Interviewer: The target is an orphan protein from Pseudoalteromonas, possibly just one domain of it.

Target sequence: MFVGHGKYHFAIDPPFLYLELFEGFNKEGVIQFRNAMFLEYQKYPENAIHYAIVNLTHWQLGTADSMEQGRKMFENMAMRGYTNVDYLANGNSIATFYLKKLWQDLPVKVNFFDSTEQYLSQYPERRSLIKQFSEN

Starting minibinder: GKKSLQKQLTKEQAELWVEEFKESAGGLDFEVTSKYNPKTDKSTVTIESEEYDDDSDELLYLIMKANDAVFGR

Predicted complex (target, then binder):
């Protein structure tokens, strides 16, 4: 039995989920993350959370065997009624390449932004959600 | 000519990551190095290639194989 790898922080302000990913994820880590998010969703009305904002700055992708679990997670997000996912690339080009493959053919509007600062220039009202993990 | 991908790992993780990446890459045009920073107690792994862009299937595969060695436990 393998230990789950991969770390994350998240904050919720419906309809938004803000997520920061860290390190590399293995299959067990993706499963643990999926289960944690499932439990978190139970605290809210159905479809209350359907817009993700995901910071990729520190994400180191995953193991080869984690890919199926990542796709299953995205399929589940689509089935749960997610409408939007905005990725904050912050220079992590290979992550955006990988994520475009994983979202292929799913009915969710997926957008990639070059940086968190570019994103906040367009959506300044989302600053308090996105910046709560930042040190001043 | 192509740009580097950088990763932050422990010293031991970076050594294993680099070893596995090089093994998997074989003769493909990738250079991979690590540099330890004692202030953070972390190593930065840098990947460069003249032939491959940082959004290629080859690079993605090699990253995931190296991740298998470090995070697949």
């Amino acid at each position: 039995m393998f230990v789950g790898h991969g770390k994350y922080h998240f904050a919720i302000d419906p309809p938004f989920l803000y997520l920061e990913l860290f390190e590399g994820f293995n299959k067990e880590g993706v499963i643990q993350f999926r289960n944690a998010m499932f439990l978190e969703y139970q605290k809210y009305p159905e479809n209350a959370i359907h817009y993700a904002i995901v910071n990729l700055t520190h994400w180191q992708l995953g193991t080869a065997d984690s890919m199926e679990q990542g796709r299953k997670m995205f399929e589940n997000m689509a089935m749960r009624g997610y409408t939007n996912v905005d990725y904050l690339a912050n220079g992590n080009s290979i992550a955006t390449f990988y994520l475009k493959k994983l979202w292929q053919d799913l009915p969710v509007k997926v957008n990639f932004f070059d940086s968190t600062e570019q994103y906040l220039s367009q959506y300044p009202e989302r600053r308090s959600l996105i910046k709560q993990f930042s040190e001043n | 000519g192509k740009k580097s991908l950088q990763k932050q790992l422990t010293k031991e993780q970076a050594e294993l990551w680099v070893e596995e990446f090089k093994e998997s890459a074989g003769g493909l045009d990738f250079e991979v190095t690590s540099k330890y920073n004692p202030k953070t107690d972390k190593s930065t792994v840098t990947i460069e290639s003249e032939e491959y862009d940082d959004d290629s299937d080859e690079l993605l595969y090699l990253i995931m194989k190296a991740n298998d060695a470090v995070f697949g436990r």

Designer: All structures and binding effects here are a model's predictions, presumably reasonable guesses, and none is a measurement.

Interviewer: The first trial is D to A at position 68, in the binder's second helix. The aspartate touches target T63 and hydrogen-bonds to the backbone of A64.

Designer: That is predicted to be harmless, and the starting design remains the template. Alanine still touches T63 but loses the hydrogen bond, which seems dispensable here.

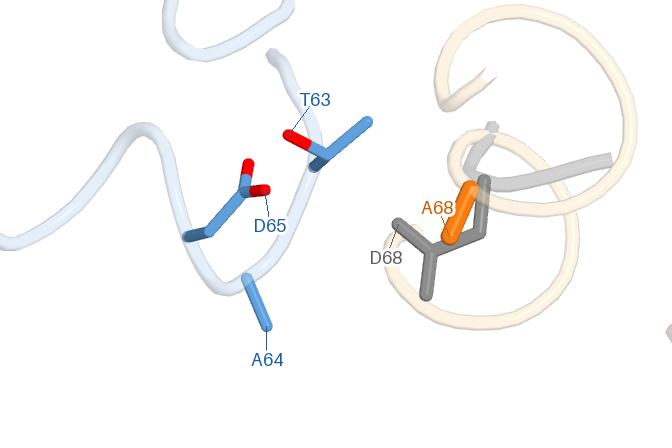
D to A at position 68 beside target T63, A64 and D65, with the old side chain gray, the new one orange and the target blue. These views use one predicted model apiece and draw its polar contacts as dashes; a bond that most other predictions lack is treated as absent in the text.

Interviewer: What about Q to S at position 6, in the first strand, where glutamine has no lasting target contact?

Designer: The modelled interaction gets much stronger, making this the template. The binder shifts, and the backbone at position 6 hydrogen-bonds with target S93 and I94. Binder L5 gains S93 and F97, while L59 and L60 leave I94. The gain probably comes from docking the strand against the target's backbone.

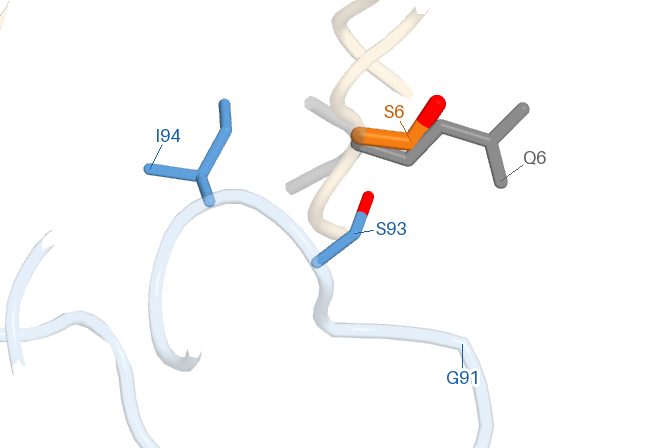
Q to S at position 6 near target G91, S93 and I94, with the old binder overlaid on the new pose.

Interviewer: Next come Q to M at position 13 and I to E at position 47. The glutamine, in the first helix, grazes target Q60; the isoleucine, in the third strand, rests against I94.

Designer: The pair is predicted to be very harmful. Neither new residue holds a target contact, and the binder moves, disrupting the backbone bonding between its S6 and target S93. A charge probably suits hydrophobic I94 poorly, but either substitution could be responsible.

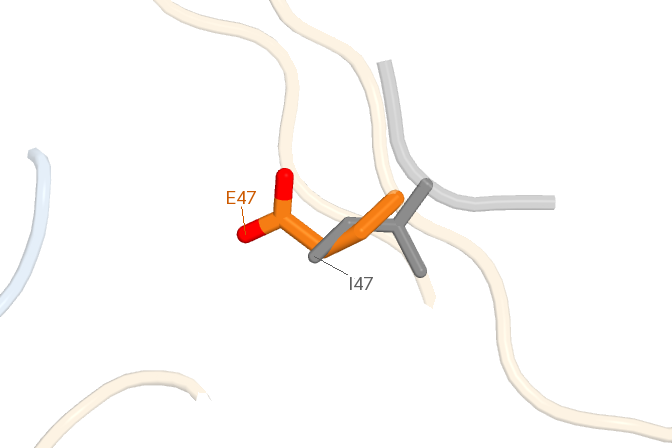
I to E at position 47, with the old binder overlaid on the new pose and no target residue near enough to draw.

Interviewer: And Y to T at position 52, in a loop, with L to K at position 59, in the second helix? Both original residues touch target F97.

Designer: The modelled interaction becomes far weaker. Threonine has no stable contact, lysine still meets F97, and binder L60 loses target M67. The F97 ring likely prefers large hydrophobic neighbours, though the two effects cannot be separated.

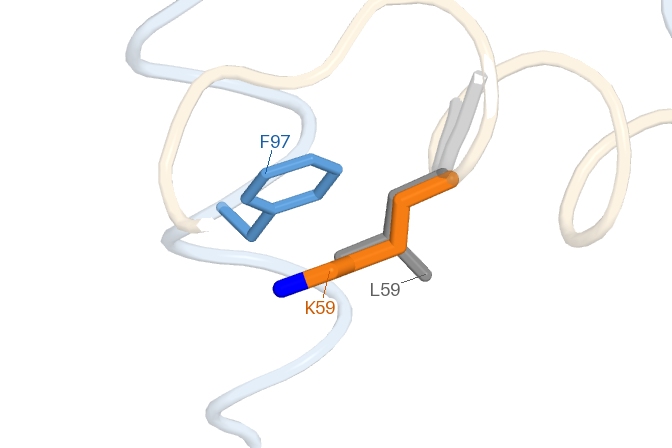
L to K at position 59 beside target F97.

Interviewer: Binder L5 lies against target S93, I94 and F97. What does L to I at position 5 do?

Designer: It is predicted to do great harm. Isoleucine keeps only I94, the pose changes, and binder S6 loses its backbone bonds to the target. Hydrophobicity alone seems insufficient; leucine's shape may be what seats the strand.

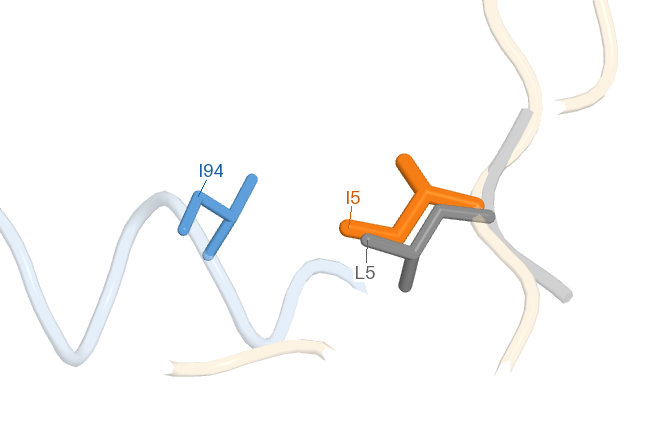
L to I at position 5 near target I94, with the old binder overlaid on the new pose.

Interviewer: Then S to T at position 56, a loop residue that only brushes target F97 and K101?

Designer: The modelled interaction gets weaker. Threonine brushes the same residues, so the contacts don't explain it.

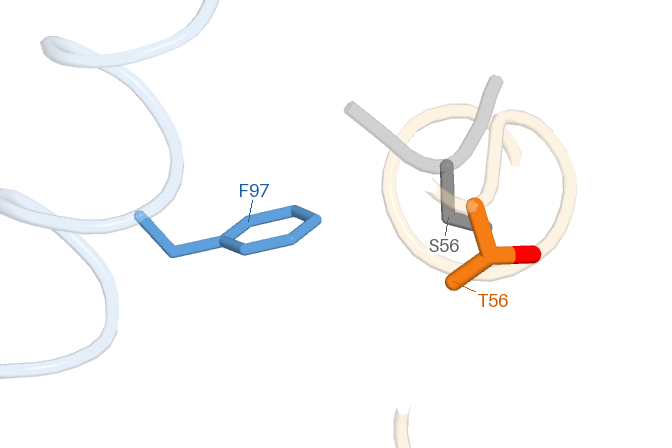
S to T at position 56 near target F97.

Interviewer: And from that same serine, S to G at position 56?

Designer: Glycine is predicted to be very harmful, again with unchanged contacts. Since both a larger and a smaller residue do worse, serine may help shape the loop leading into the second helix.

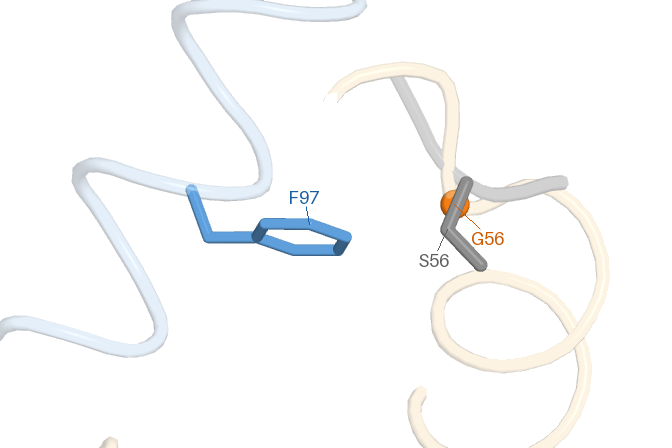
S to G at position 56 near target F97.

Interviewer: In that helix, M64 touches target T63, A64 and Y98. How does M to F at position 64 fare?

Designer: The modelled interaction weakens greatly. Yet phenylalanine keeps those neighbours and adds M67, while binder S6 gains a hydrogen bond to the backbone of target G91. The contacts don't account for the loss, though a rigid ring may fit awkwardly.

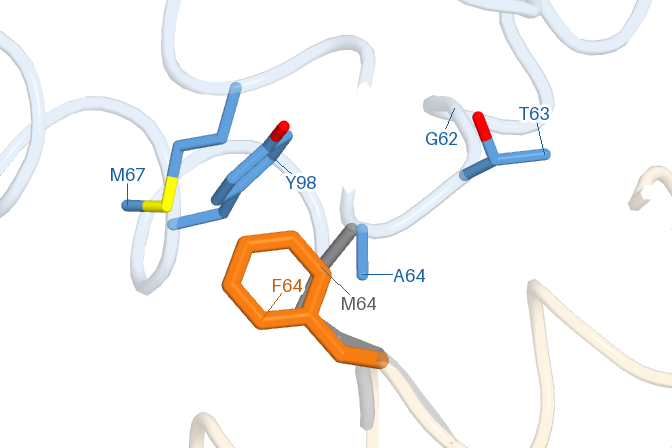
M to F at position 64 among target G62, T63, A64, M67 and Y98.

Interviewer: What of L to V at position 60, where leucine nestles against target M67, Y98 and K101?

Designer: This is predicted to be severely harmful. The model cannot place the binder reliably, so there are no new contacts to trust. Valine is shorter and less suited to helices, and may fail to fill this spot.

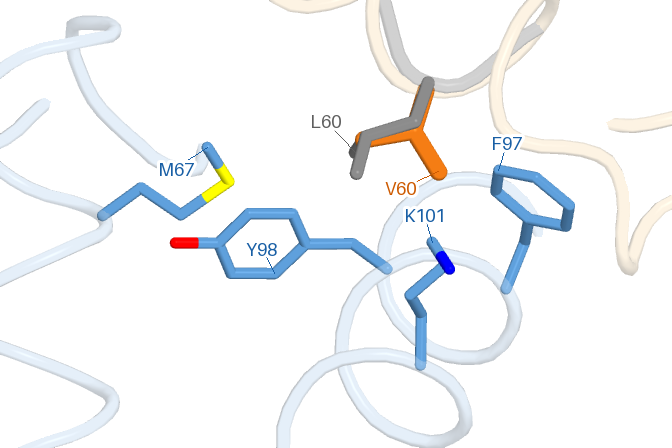
L to V at position 60, overlaid on the earlier pose beside target M67, F97, Y98 and K101.

Interviewer: Now L to F at position 5 with D to Y at position 68. The leucine touches target S93, I94 and F97; the aspartate touches A64 and bonds to its backbone.

Designer: Together they leave the modelled interaction much weaker. Phenylalanine retains only I94, tyrosine meets T63 and D65, and the binder shifts, losing its S6 backbone bonds. That resembles the isoleucine result at position 5, but tyrosine could also be responsible.

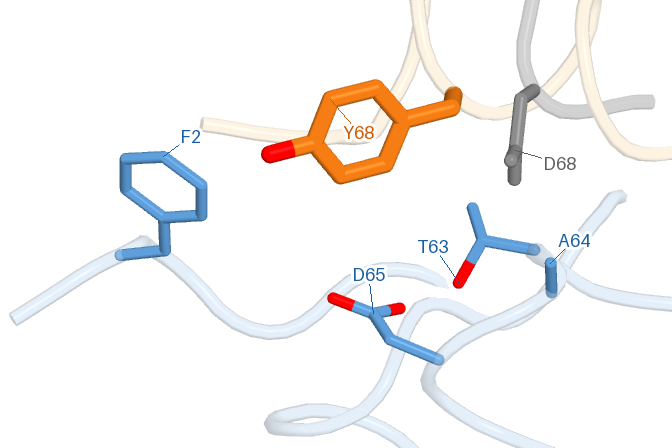
D to Y at position 68 near target F2, T63, A64 and D65.

Interviewer: Suppose that aspartate beside target A64 changes alone: D to Q at position 68.

Designer: The prediction is that it is very harmful. Glutamine touches T63 and hydrogen-bonds with A64 and D65, but the binder moves, and its L5 and S6 lose contacts around target S93. Longer side chains here may favor a pose that sacrifices the strand.

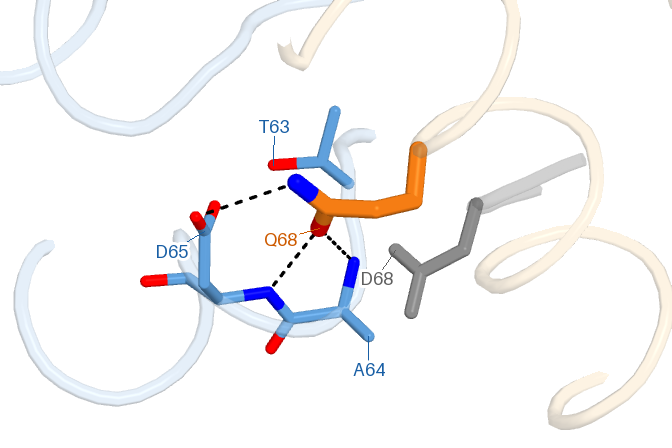
D to Q at position 68 beside target T63, A64 and D65.

Interviewer: Back in the first strand, what about S to H at position 4? The serine only skims target S93.

Designer: The modelled interaction is far weaker. Histidine finds no lasting partner, and in the altered pose binder L5 loses target S93, I94 and F97. Perhaps the docked strand leaves little room for a ring.

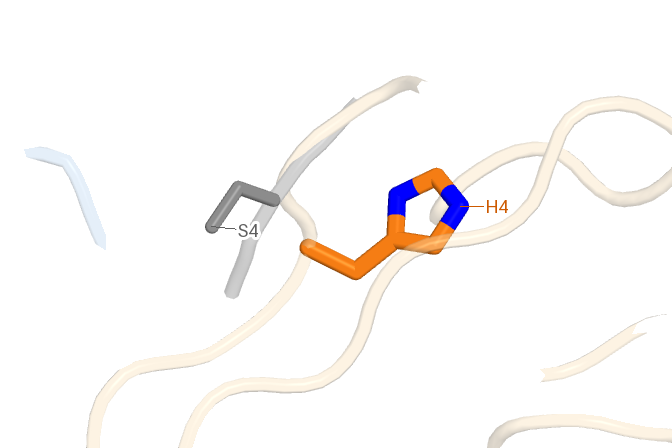
S to H at position 4, with the old binder overlaid on the new pose and no target residue near enough to draw.

Interviewer: Next are N to S at position 67 and F to Q at position 71, late in the second helix. Asparagine touches target G62 and bonds to its backbone; phenylalanine touches G24 and Q60.

Designer: The pair is predicted to be helpful, and both enter the template. Serine keeps the G62 hydrogen bond, while glutamine stays against G24 and hydrogen-bonds to Q60. Polar partners may suit these target loops, although neither substitution can be credited alone.

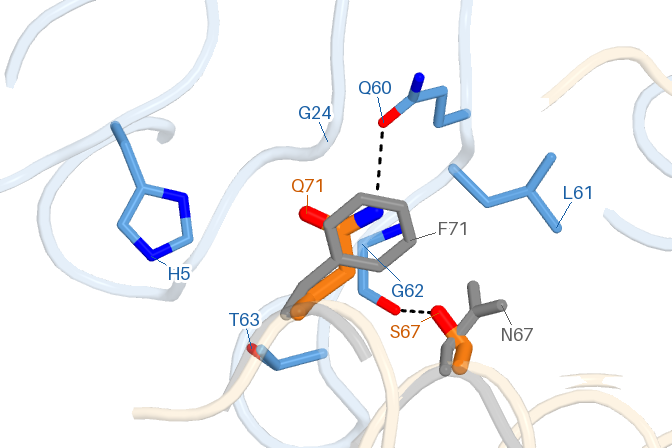
N to S at position 67 and F to Q at position 71 near target G24, Q60 and G62.

Interviewer: And K to M at position 7? This strand lysine touches target I94 and hydrogen-bonds to the backbone of Q60.

Designer: The modelled interaction gets stronger, so methionine joins the template. It rests against both Q60 and I94, while binder M64 loses target T63 and A64. An uncharged, flexible chain beside I94 seems worth more than the lost hydrogen bond.

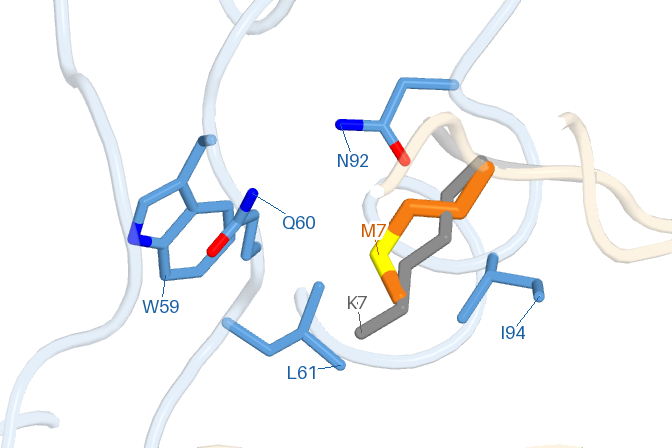
K to M at position 7 among target W59, Q60, L61, N92 and I94.

Interviewer: Binder M64 now touches target M67 and Y98. What happens with M to I at position 64?

Designer: It is predicted to be harmless, and the template keeps methionine. Isoleucine contacts A64 and M67, while binder L60 picks up Y98. The site seems to accept an aliphatic replacement more readily than a ring.

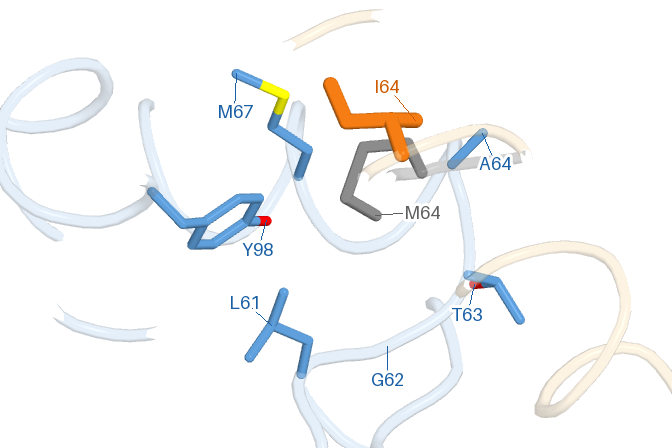
M to I at position 64 near target A64, M67 and Y98.

Interviewer: How about D to Q at position 55, a loop residue whose backbone hydrogen-bonds to target K101?

Designer: The modelled interaction is about the same, so aspartate stays. Glutamine preserves the bond and also leans against K101. A bond made through the backbone presumably needs no negative side chain.

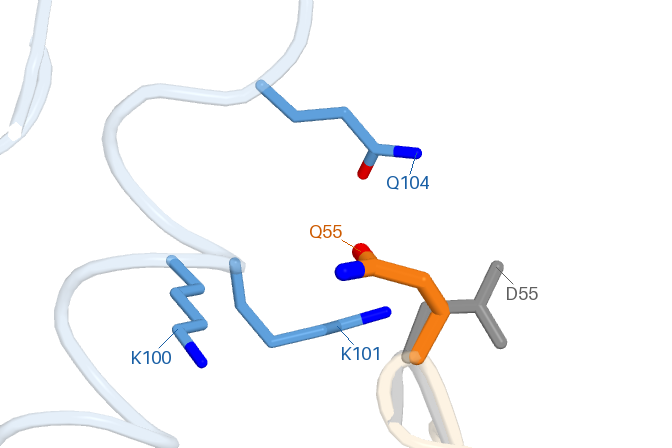
D to Q at position 55 near target K100, K101 and Q104.

Interviewer: And S to M at position 6, where the backbone bonds with target S93 and I94?

Designer: No real change is predicted, and serine remains. Methionine keeps the same bonds, so the earlier gain probably doesn't depend on serine's hydroxyl. The contacts don't reveal why the original glutamine does worse than both.

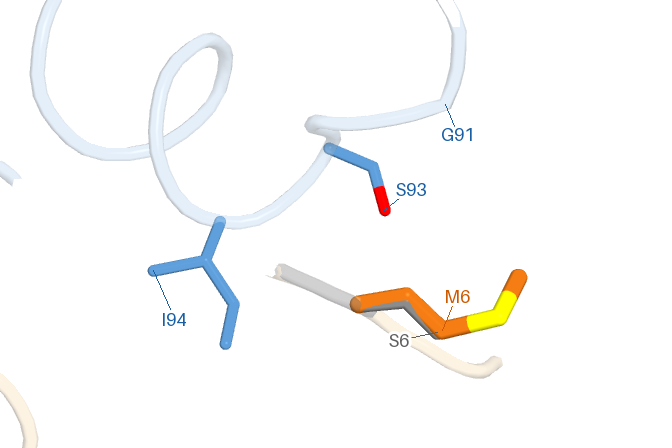
S to M at position 6 near target G91, S93 and I94.

Interviewer: Which design is best overall?

Designer: The one carrying Q to S at position 6, K to M at position 7, N to S at position 67 and F to Q at position 71. It is predicted to bind far better than the start, with a confidently modelled interface.

Final sequence: GKKSLSMQLTKEQAELWVEEFKESAGGLDFEVTSKYNPKTDKSTVTIESEEYDDDSDELLYLIMKASDAVQGR

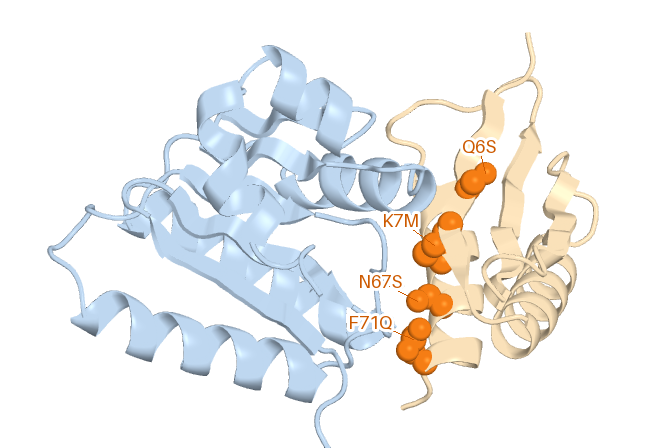
The final complex, with the target pale blue, the binder pale orange and side chains that differ from the start as orange spheres.

Interviewer: What does this target want from a binder?

Designer: The predictions favor a strand hydrogen-bonded through its backbone to target S93 and I94, with leucine at binder position 5, serine or methionine at 6, and methionine at 7. They favor hydrophobic cover for target M67, I94, F97 and Y98, supplied by binder I47, Y52, L59, L60, I63 and methionine or isoleucine at 64. At the edges, binder D57 forms a salt bridge with target K101, and polar residues at 67 and 71 bond to target G62 and Q60.

They argue against beta-branched replacements for binder L5 and L60, rings at 4 and 64, replacing S56, long side chains at 68 and, less certainly, charges at 47 and 59. Extra local contacts bring no predicted benefit when the strand loses its hold.